# Side-chain choices in a minibinder against truncated hemoglobin ctb

The target is the group 3 truncated hemoglobin ctb from Alphaproteobacteria. Every structure and binding outcome here comes from computation, not experiment.

Target sequence: MTPDRSPRADITRSDIRSLLTLFYARVRADETIGPIFRHHIGDDDATWAVHLAKIEDFWANVMLRDRAYQGNPMQTHLGMPEIKSHHFDVWLTLFEQTAQEVLSPDKAKLFDLMARRIGQSLLMGMQRVYSGQVPNLG

Starting design, a 90-residue minibinder: SKEEAEEELRRLLKELIPELRALKKKLIKEGYSEKKIKMTLHFKAFLFFPVYMPDEAQNQDGFYAFMDFVSNEIDIDLSEVGPSQAILYL

In silico complex, binder last:
């Protein structure tokens, strides 16, 4: 309801890194979504470090709202039909819990709000693809 | 205020379209396939929606209307969606 840019917390890259470090350790260990991430990214810590650096850049663009920094996003070829809405629910729950542990309440709320909005957009895109409906029927 | 928020959104949209057009031209010049160009532009527009569009647009109708609007403005069909690729970058 309220535009998400009204409350302004002093979010930093350190906040993002602290959150993502713990969050993705939990994602990798989770028995529901962990196997999906291991299948697509692997188990190698060096590979994950490179991947997390890219995710950190993504969240910095999102949370710091620096549109001038928008470099070319990484694109991977992904048809991941095994990812369903309940996987996003697990992902979102872990993200919210971890943010609450790592960050102040005001910062955690902002991260949770943005993660949920992004998650809804992904699910709406999945519905378009997986429902068999013609795209652009909106 | 609500009026100020709507004016800022209009400003942001006016910035987004030229950015996407410039990116489209750059990717064409660099020799990327049409599929890769569509995926790249789609992803950038996709990220704009949850971040900047108002709460009342955060639904299926708003998402499709936004993506259709962008597609028309940059003269490229962004109807193909990679439903899971963003989760790997979150």
């Amino acid at each position: 309801m309220t535009p998400d840019r009204s409350p302004r917390a002093d979010i930093t890259r350190s906040d993002i890194r602290s959150l993502l470090t713990l969050f993705y350790a939990r994602v990798r260990a989770d028995e529901t979504i962990g196997p999906i991430f291991r299948h697509h990214i692997g188990d190698d810590d060096a590979t994950w470090a490179v991947h997390l650096a890219k995710i950190e850049d993504f969240w910095a663009n999102v949370m710091l709202r620096d549109r001038a920094y928008q470099g070319n996003p990484m694109q991977t070829h992904l048809g991941m039909p095994e990812i369903k809405s309940h996987h996003f629910d697990v992902w979102l729950t872990l993200f919210e819990q971890t943010a609450q542990e790592v960050l102040s309440p005001d910062k955690a709320k902002l991260f949770d709000l943005m993660a949920r909005r992004i998650g809804q957009s992904l699910l709406m895109g999945m519905q378009r693809v997986y429902s068999g409906q013609v795209p652009n029927l909106g | 205020s609500k009026e100020e928020a709507e004016e800022e959104l209009r400003r942001l949209l006016k910035e987004l379209i030229p950015e996407l057009r410039a990116l489209k031209k750059k990717l064409i010049k660099e020799g990327y396939s049409e599929k890769k160009i569509k995926m790249t532009l789609h992803f950038k527009a996709f990220l704009f929606f949850p971040v900047y569009m108002p709460d009342e647009a955060q639904n299926q109708d708003g998402f499709y209307a936004f993506m259709d609007f962008v597609s028309n403005e940059i003269d490229i069909d962004l109807s193909e969606v990679g439903p899971s690729q963003a989760i790997l970058y979150l």

The binder lays helix 2 across target Phe58, Val62 and the helix carrying Arg117, Ile118 and Ser121. Binder helix 3 meets target Met124 and Arg128, while binder residues 87 to 90 nestle among aromatics, including target Phe37 and Trp91. Each design below mutates the current lead, the best binder so far, which is initially this starting design.

1. F43Y adds a hydroxyl to a helix 2 ring resting against target Gln75. With it introduced, predicted affinity holds steady, and the lead stays. Tyr43 only grazes target Asn72, suggesting that the Gln75 contact is dispensable.

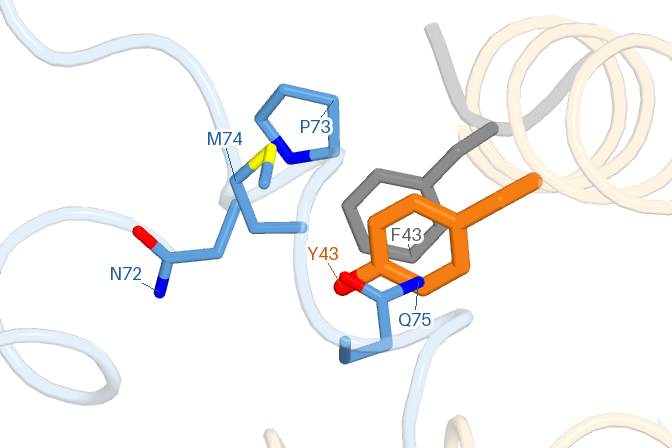
F43Y near target Asn72 to Gln75, with the old side chain gray, the new one orange and target residues blue. These views use one predicted model apiece and draw its polar contacts as dashes; the text goes by what most predictions agree on, which may be fewer bonds.

2. E19G removes the helix 1 side chain that forms a salt bridge with target Arg67. I'd call it neutral for predicted binding. Gly19 makes no lasting contact, so the bridge probably contributes little, as is common when water competes for the charges.

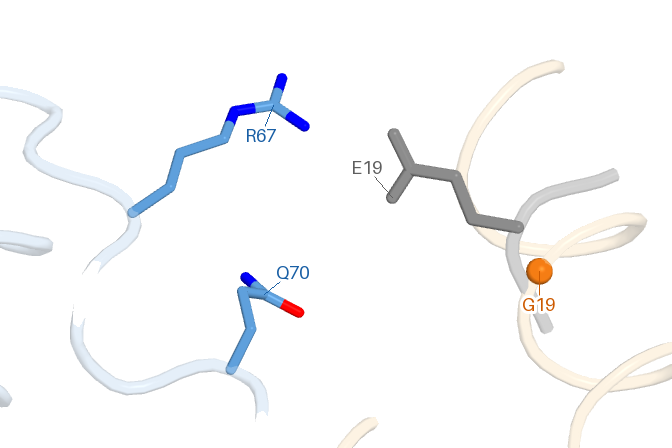
E19G beside target Arg67 and Gln70.

3. P50A/D55E alters helix 2's Pro50, which lies against target Arg117 and Ile118, and the loop's Asp55, which pairs with that arginine. Under these mutations, the modelled interface becomes neither stronger nor weaker. Ala50 keeps the packing and a backbone hydrogen bond to target Arg117, and Glu55 keeps the salt bridge.

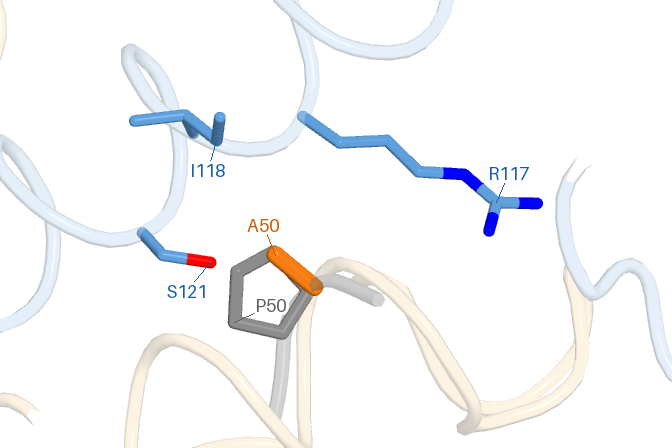
P50A against target Arg117, Ile118 and Ser121.

4. L16D/D55V charges a helix 1 position with no stable target contact and removes the acid paired with target Arg117. In silico, the pair should lower affinity. No reliable bound arrangement emerges. Asp16 may disturb the binder's own hydrophobic packing, though the two effects are not separated.

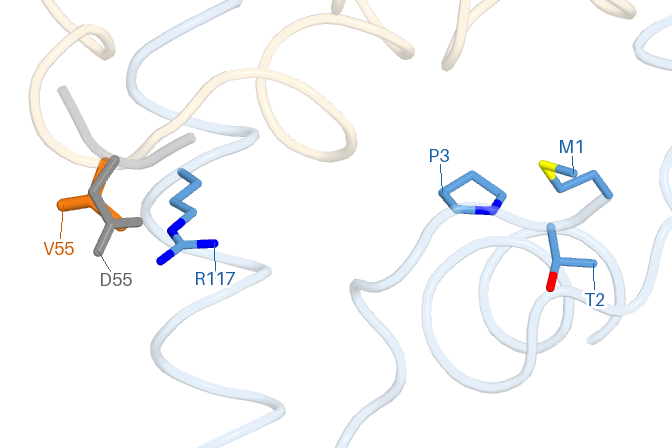
D55V near target Met1, Thr2, Pro3 and Arg117.

5. D55Y/N59L replaces the same acid and a loop asparagine that brushes target Met124. Flag on this pair: a large predicted affinity loss. The binder cannot be placed with confidence, so contacts offer no explanation.

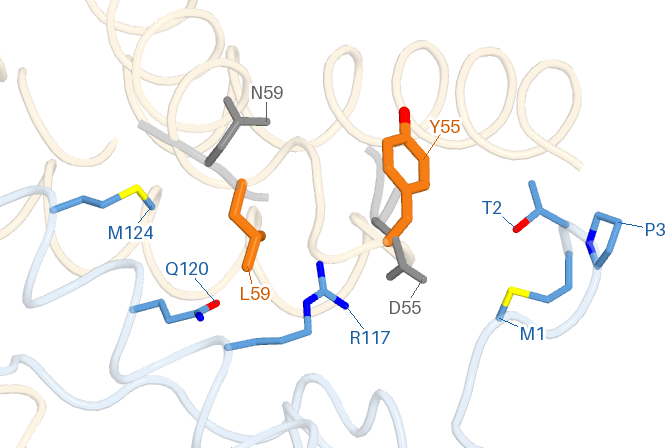
D55Y/N59L near target Arg117, Gln120 and Met124.

6. F48D puts an acid in place of a helix 2 ring that scarcely reaches target Arg67. As a variant of the current lead, it is predicted to bind far more weakly. Its placement is uncertain; Phe48 may support the binder's fold in a way a small, charged residue cannot.

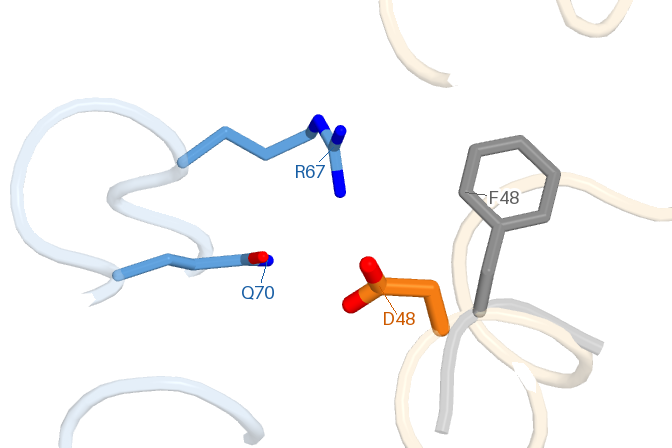
F48D laid onto the earlier design's pose, near target Arg67 and Gln70.

7. D55Y alone replaces the loop's partner for target Arg117. With it introduced, computed affinity is about unchanged. Tyr55 finds no steady partner, so this bridge also looks expendable. That points to N59L in design 5, alone or in combination, and less directly to L16D in design 4.

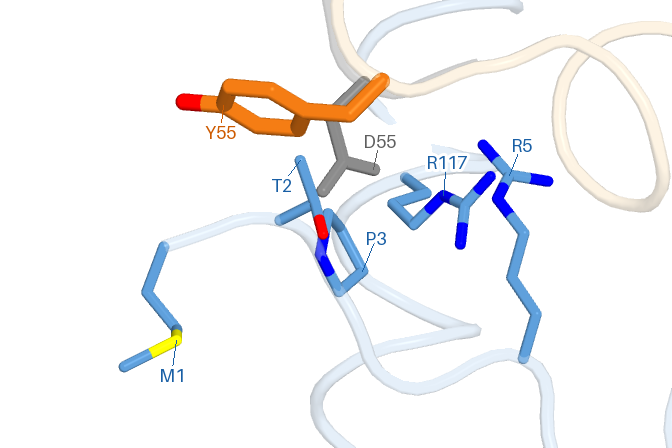
D55Y near target Met1, Arg5 and Arg117.

8. A5E/Y89W changes a helix 1 alanine without stable target contacts and a helix 4 tyrosine touching target His51 and Met74. I'd call the pair neutral for predicted binding. Glu5 reaches target Met1 and Trp89 meets target Phe58, perhaps an even trade of contacts.

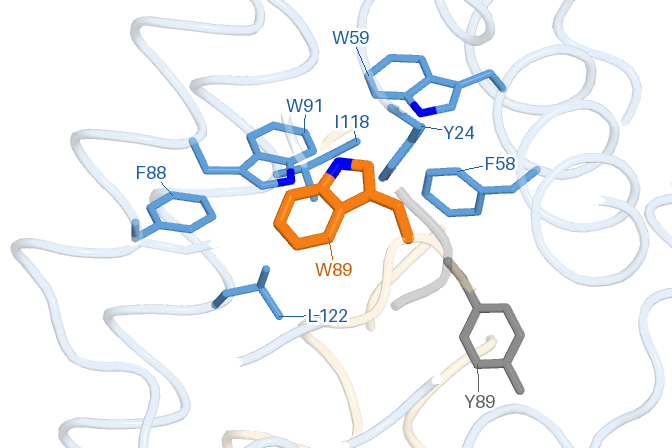
Y89W among target Tyr24, Phe58, Trp59 and Trp91.

9. E19Q/Q58D neutralizes the partner of target Arg67 and puts an acid at a loop position lying against target Arg117. Under these mutations, the interface is expected to weaken. No dependable pose results. Since Gly19 is tolerated, Asp58 is the likelier cause, despite the positive charge nearby.

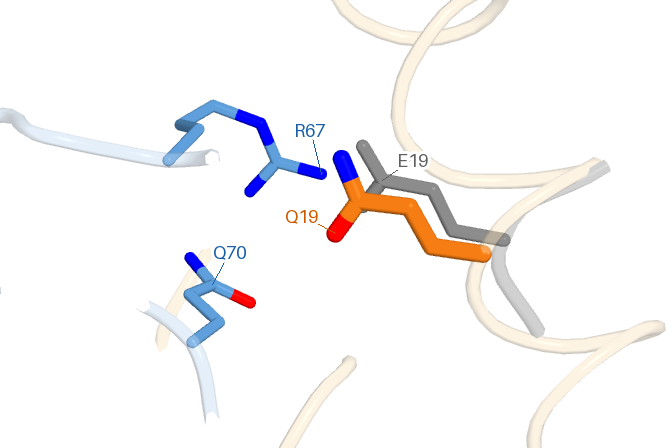
E19Q laid onto the earlier design's pose, beside target Arg67 and Gln70.

10. F43K/L47R places two positive charges on helix 2, where the old residues touch target Gln75 and Phe58 respectively. In silico, this should reduce affinity. The bound geometry is unresolved, but burying charge near an oily target patch is plausibly costly.

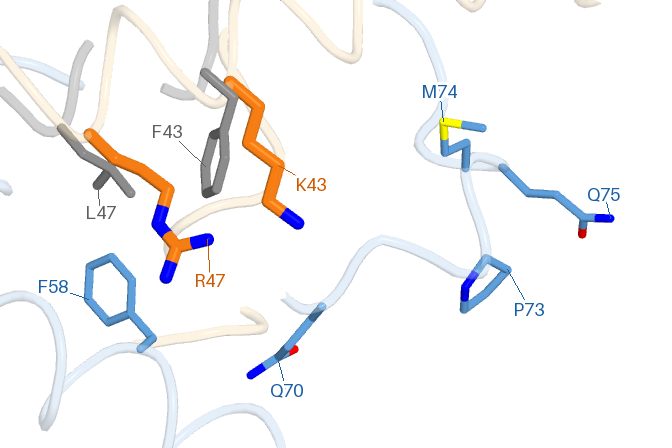
F43K/L47R near target Phe58, Met74 and Gln75.

11. Q58I/Y64N changes the loop glutamine against target Arg117 and a helix 3 tyrosine that touches target Arg128 and hydrogen-bonds to the target's Met124 backbone. Flag on this pair: a large predicted affinity gain, making it the current lead. Ile58 still meets target Arg117, the Asn64 backbone bonds to target Arg128, and binder Gln60 takes over the bond to target Met124. Helix 3 may settle better, but neither mutation can be credited alone.

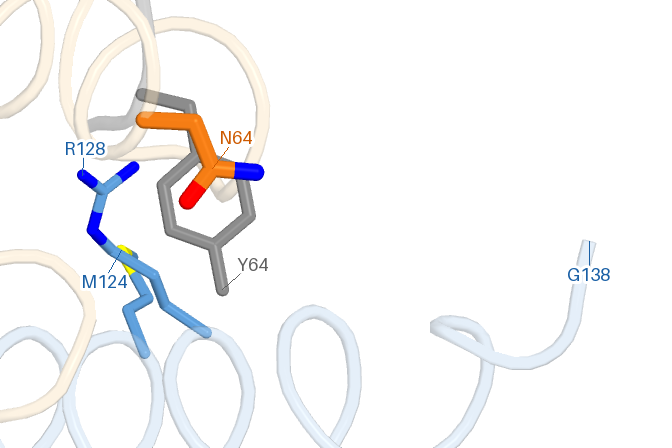
Y64N near target Met124, Arg128 and Gly138.

12. K36Q/L90V alters a helix 2 lysine against target Thr76 and the terminal leucine among target Phe58, Trp91 and Ile118. As a variant of the current lead, it is predicted to bind about equally well. Gln36 skims target Met74 and Gln75, while Val90 retains both aromatic contacts, which may suffice.

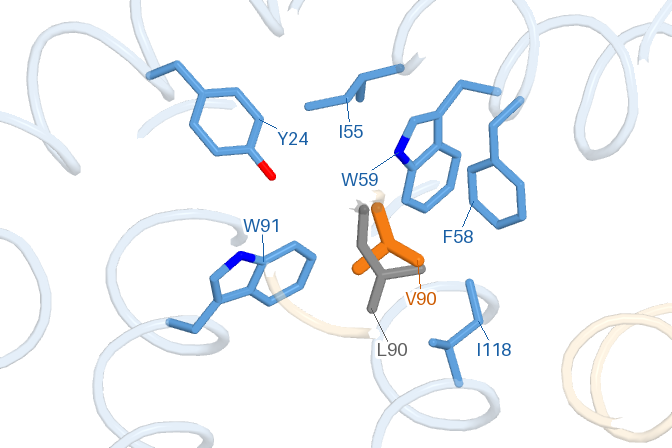
L90V among target Phe58, Trp59, Trp91 and Ile118.

13. K36E/L47T reverses the charge beside target Thr76 and shortens the helix 2 residue on target Phe58. With both introduced, predicted affinity rises, and this becomes the current lead. Glu36 lies against target Met74 and Gln75 and hydrogen-bonds to the target's Thr76 backbone. Thr47 keeps target Phe58, now joined by binder Phe43. Better anchoring of the target loop, extra room for that ring, or both could explain the gain.

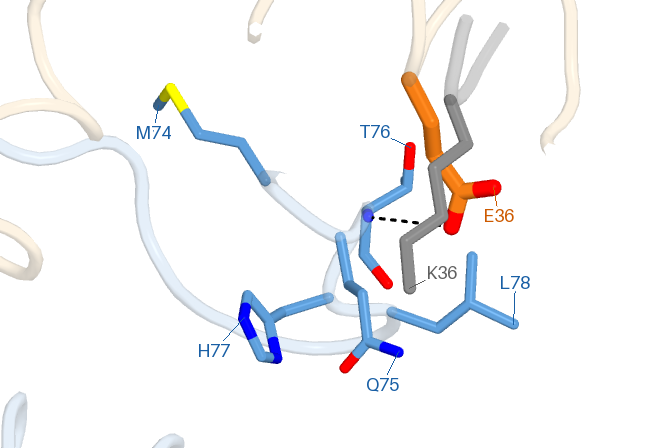
K36E along target residues Met74 to Leu78.

14. Q85S trims a helix 4 residue only loosely touching target His40, Met74, Gln75 and His77. I'd call it neutral for modelled binding. Ser85 is just as marginal, near target Met74, Met80 and Ile83, so this side chain probably bears little load.

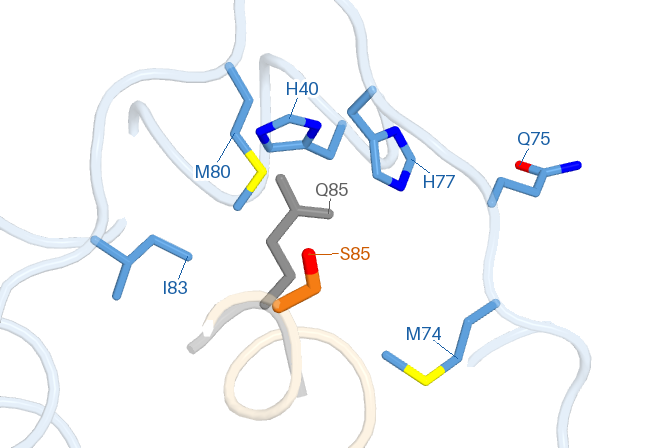
Q85S near target His40, Met74, Met80 and Ile83.

15. Y32R/Y89W replaces a loop tyrosine on target Pro73 and the helix 4 tyrosine that touches target His51 and Met74 and bonds to the target's Gln75 backbone. Under these mutations, the predicted interface weakens. Arg32 loses contact, Trp89 moves among target Ile33, Phe37, Ile83 and Trp91, and the binder shifts. Binder Glu36 and Thr40 lose their hydrogen bonds to the target loop, a likely cost. Trp89 is tolerated in design 8, but in a different setting, so either mutation could be responsible.

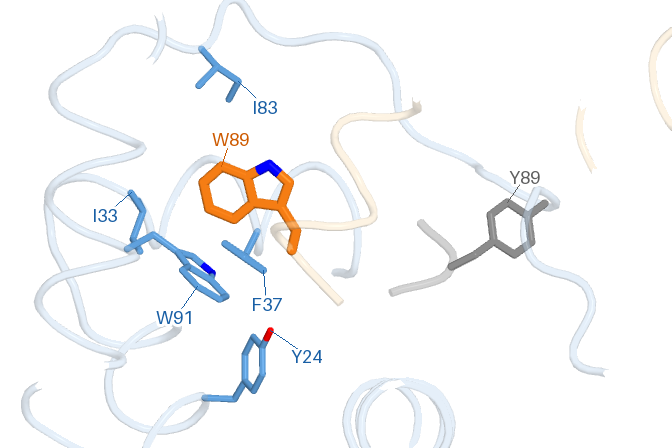
Y89W near target Ile33, Phe37, Ile83 and Trp91, with the old binder laid onto the new pose.

16. P50A/Q60P changes the proline against target Arg117, Ile118 and Ser121, and the helix 3 glutamine bonded to the target's Met124 backbone. In silico, affinity should barely change. Ala50 keeps its backbone bond to target Arg117. Pro60 touches target Met124 without the hydrogen bond, suggesting that bond is not essential.

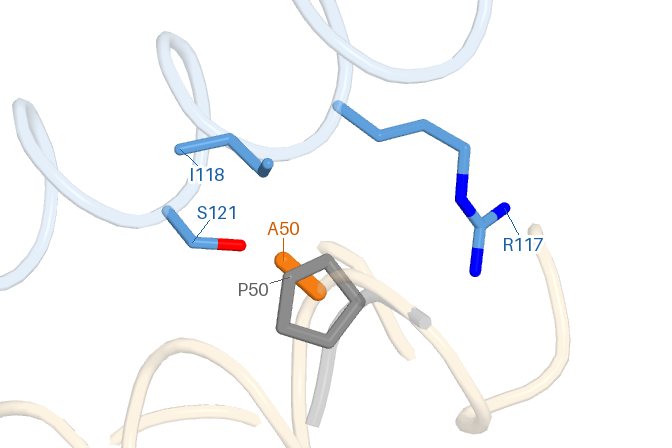
P50A beside target Arg117, Ile118 and Ser121.

17. P50G removes the side chain facing target Arg117, Ile118 and Ser121 altogether. Flag on P50G: a large predicted affinity gain, and it becomes the current lead. Gly50 keeps the backbone bond to target Arg117, while binder Val51, Ile58 and Asn64 gain packing with target Ile118, Gln120 and Arg128 respectively. Neither alanine-containing design shows this gain, so even a methyl group may prevent a close fit, or glycine's flexibility may help.

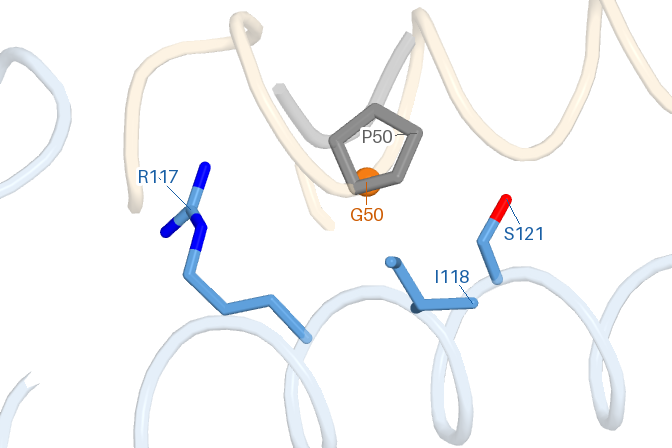
P50G beside target Arg117, Ile118 and Ser121.

18. P83V replaces a loop proline resting on target Leu122, Gly125 and Met126. As a variant of the current lead, it is expected to be about equally effective. Val83 touches the same residues, so either compact nonpolar side chain seems adequate.

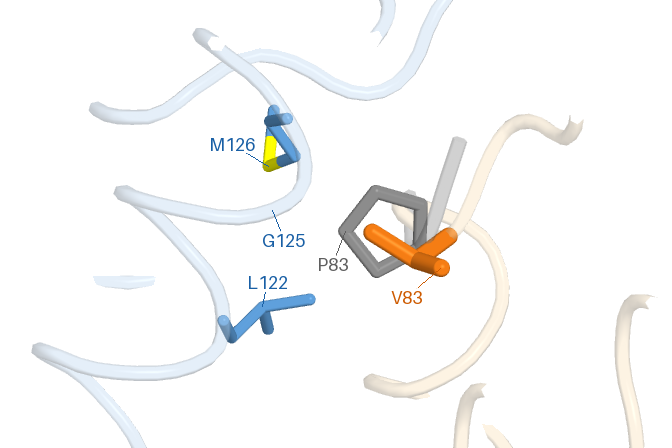
P83V against target Leu122, Gly125 and Met126.

19. G50Y/M53W puts large rings at helix 2 and loop positions whose backbones both bond to target Arg117. With them introduced, predicted affinity falls sharply. Tyr50 touches target Arg117 and bonds to target Ser121, but Trp53 has no stable partner. The binder shifts, losing the packing of Val51 on target Ile118 and Ile58 on target Gln120. Bulk at position 50 may wedge the helices apart, although Trp53 could also contribute.

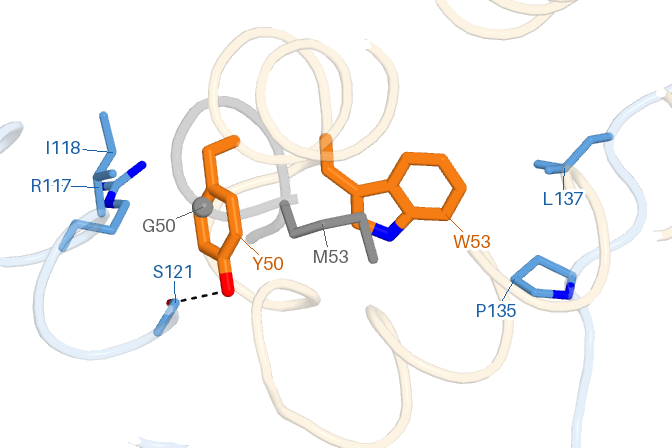
G50Y/M53W near target Arg117, Ser121, Pro135 and Leu137.

The best overall is design 17, which carries K36E/L47T/P50G/Q58I/Y64N. It is predicted to bind far better than the start, with a confidently modelled interface.

Final sequence: SKEEAEEELRRLLKELIPELRALKKKLIKEGYSEKEIKMTLHFKAFTFFGVYMPDEAINQDGFNAFMDFVSNEIDIDLSEVGPSQAILYL

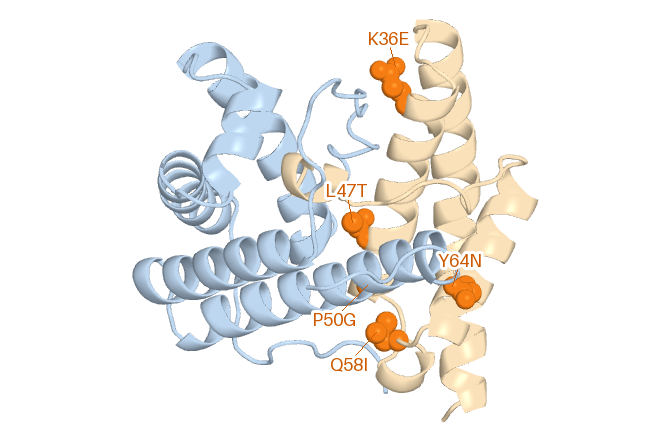
The final complex, with the target pale blue, the binder pale orange and side chains that differ from the start as orange spheres.

For this target, the predictions favor a close fit along its helix from Arg117 to Arg128. Glycine at binder position 50 is the clearest single preference, and Ile58 with Asn64 is favored as a pair. So is Glu36 with Thr47, supplying a hydrogen-bond acceptor for the target's Thr76 backbone and a small, uncharged neighbor for target Phe58. Binder Phe43, Phe46, Phe63 and residues 87 to 90 provide aromatic and aliphatic packing, though most are not tested individually. The salt bridges from binder positions 19 and 55 appear optional.

The predictions disfavor aspartate at binder position 48 and, with less certainty, at 16 and 58. They also argue against paired positive charges at 43 and 47, paired bulky rings at 50 and 53, and the combinations D55Y/N59L and Y32R/Y89W.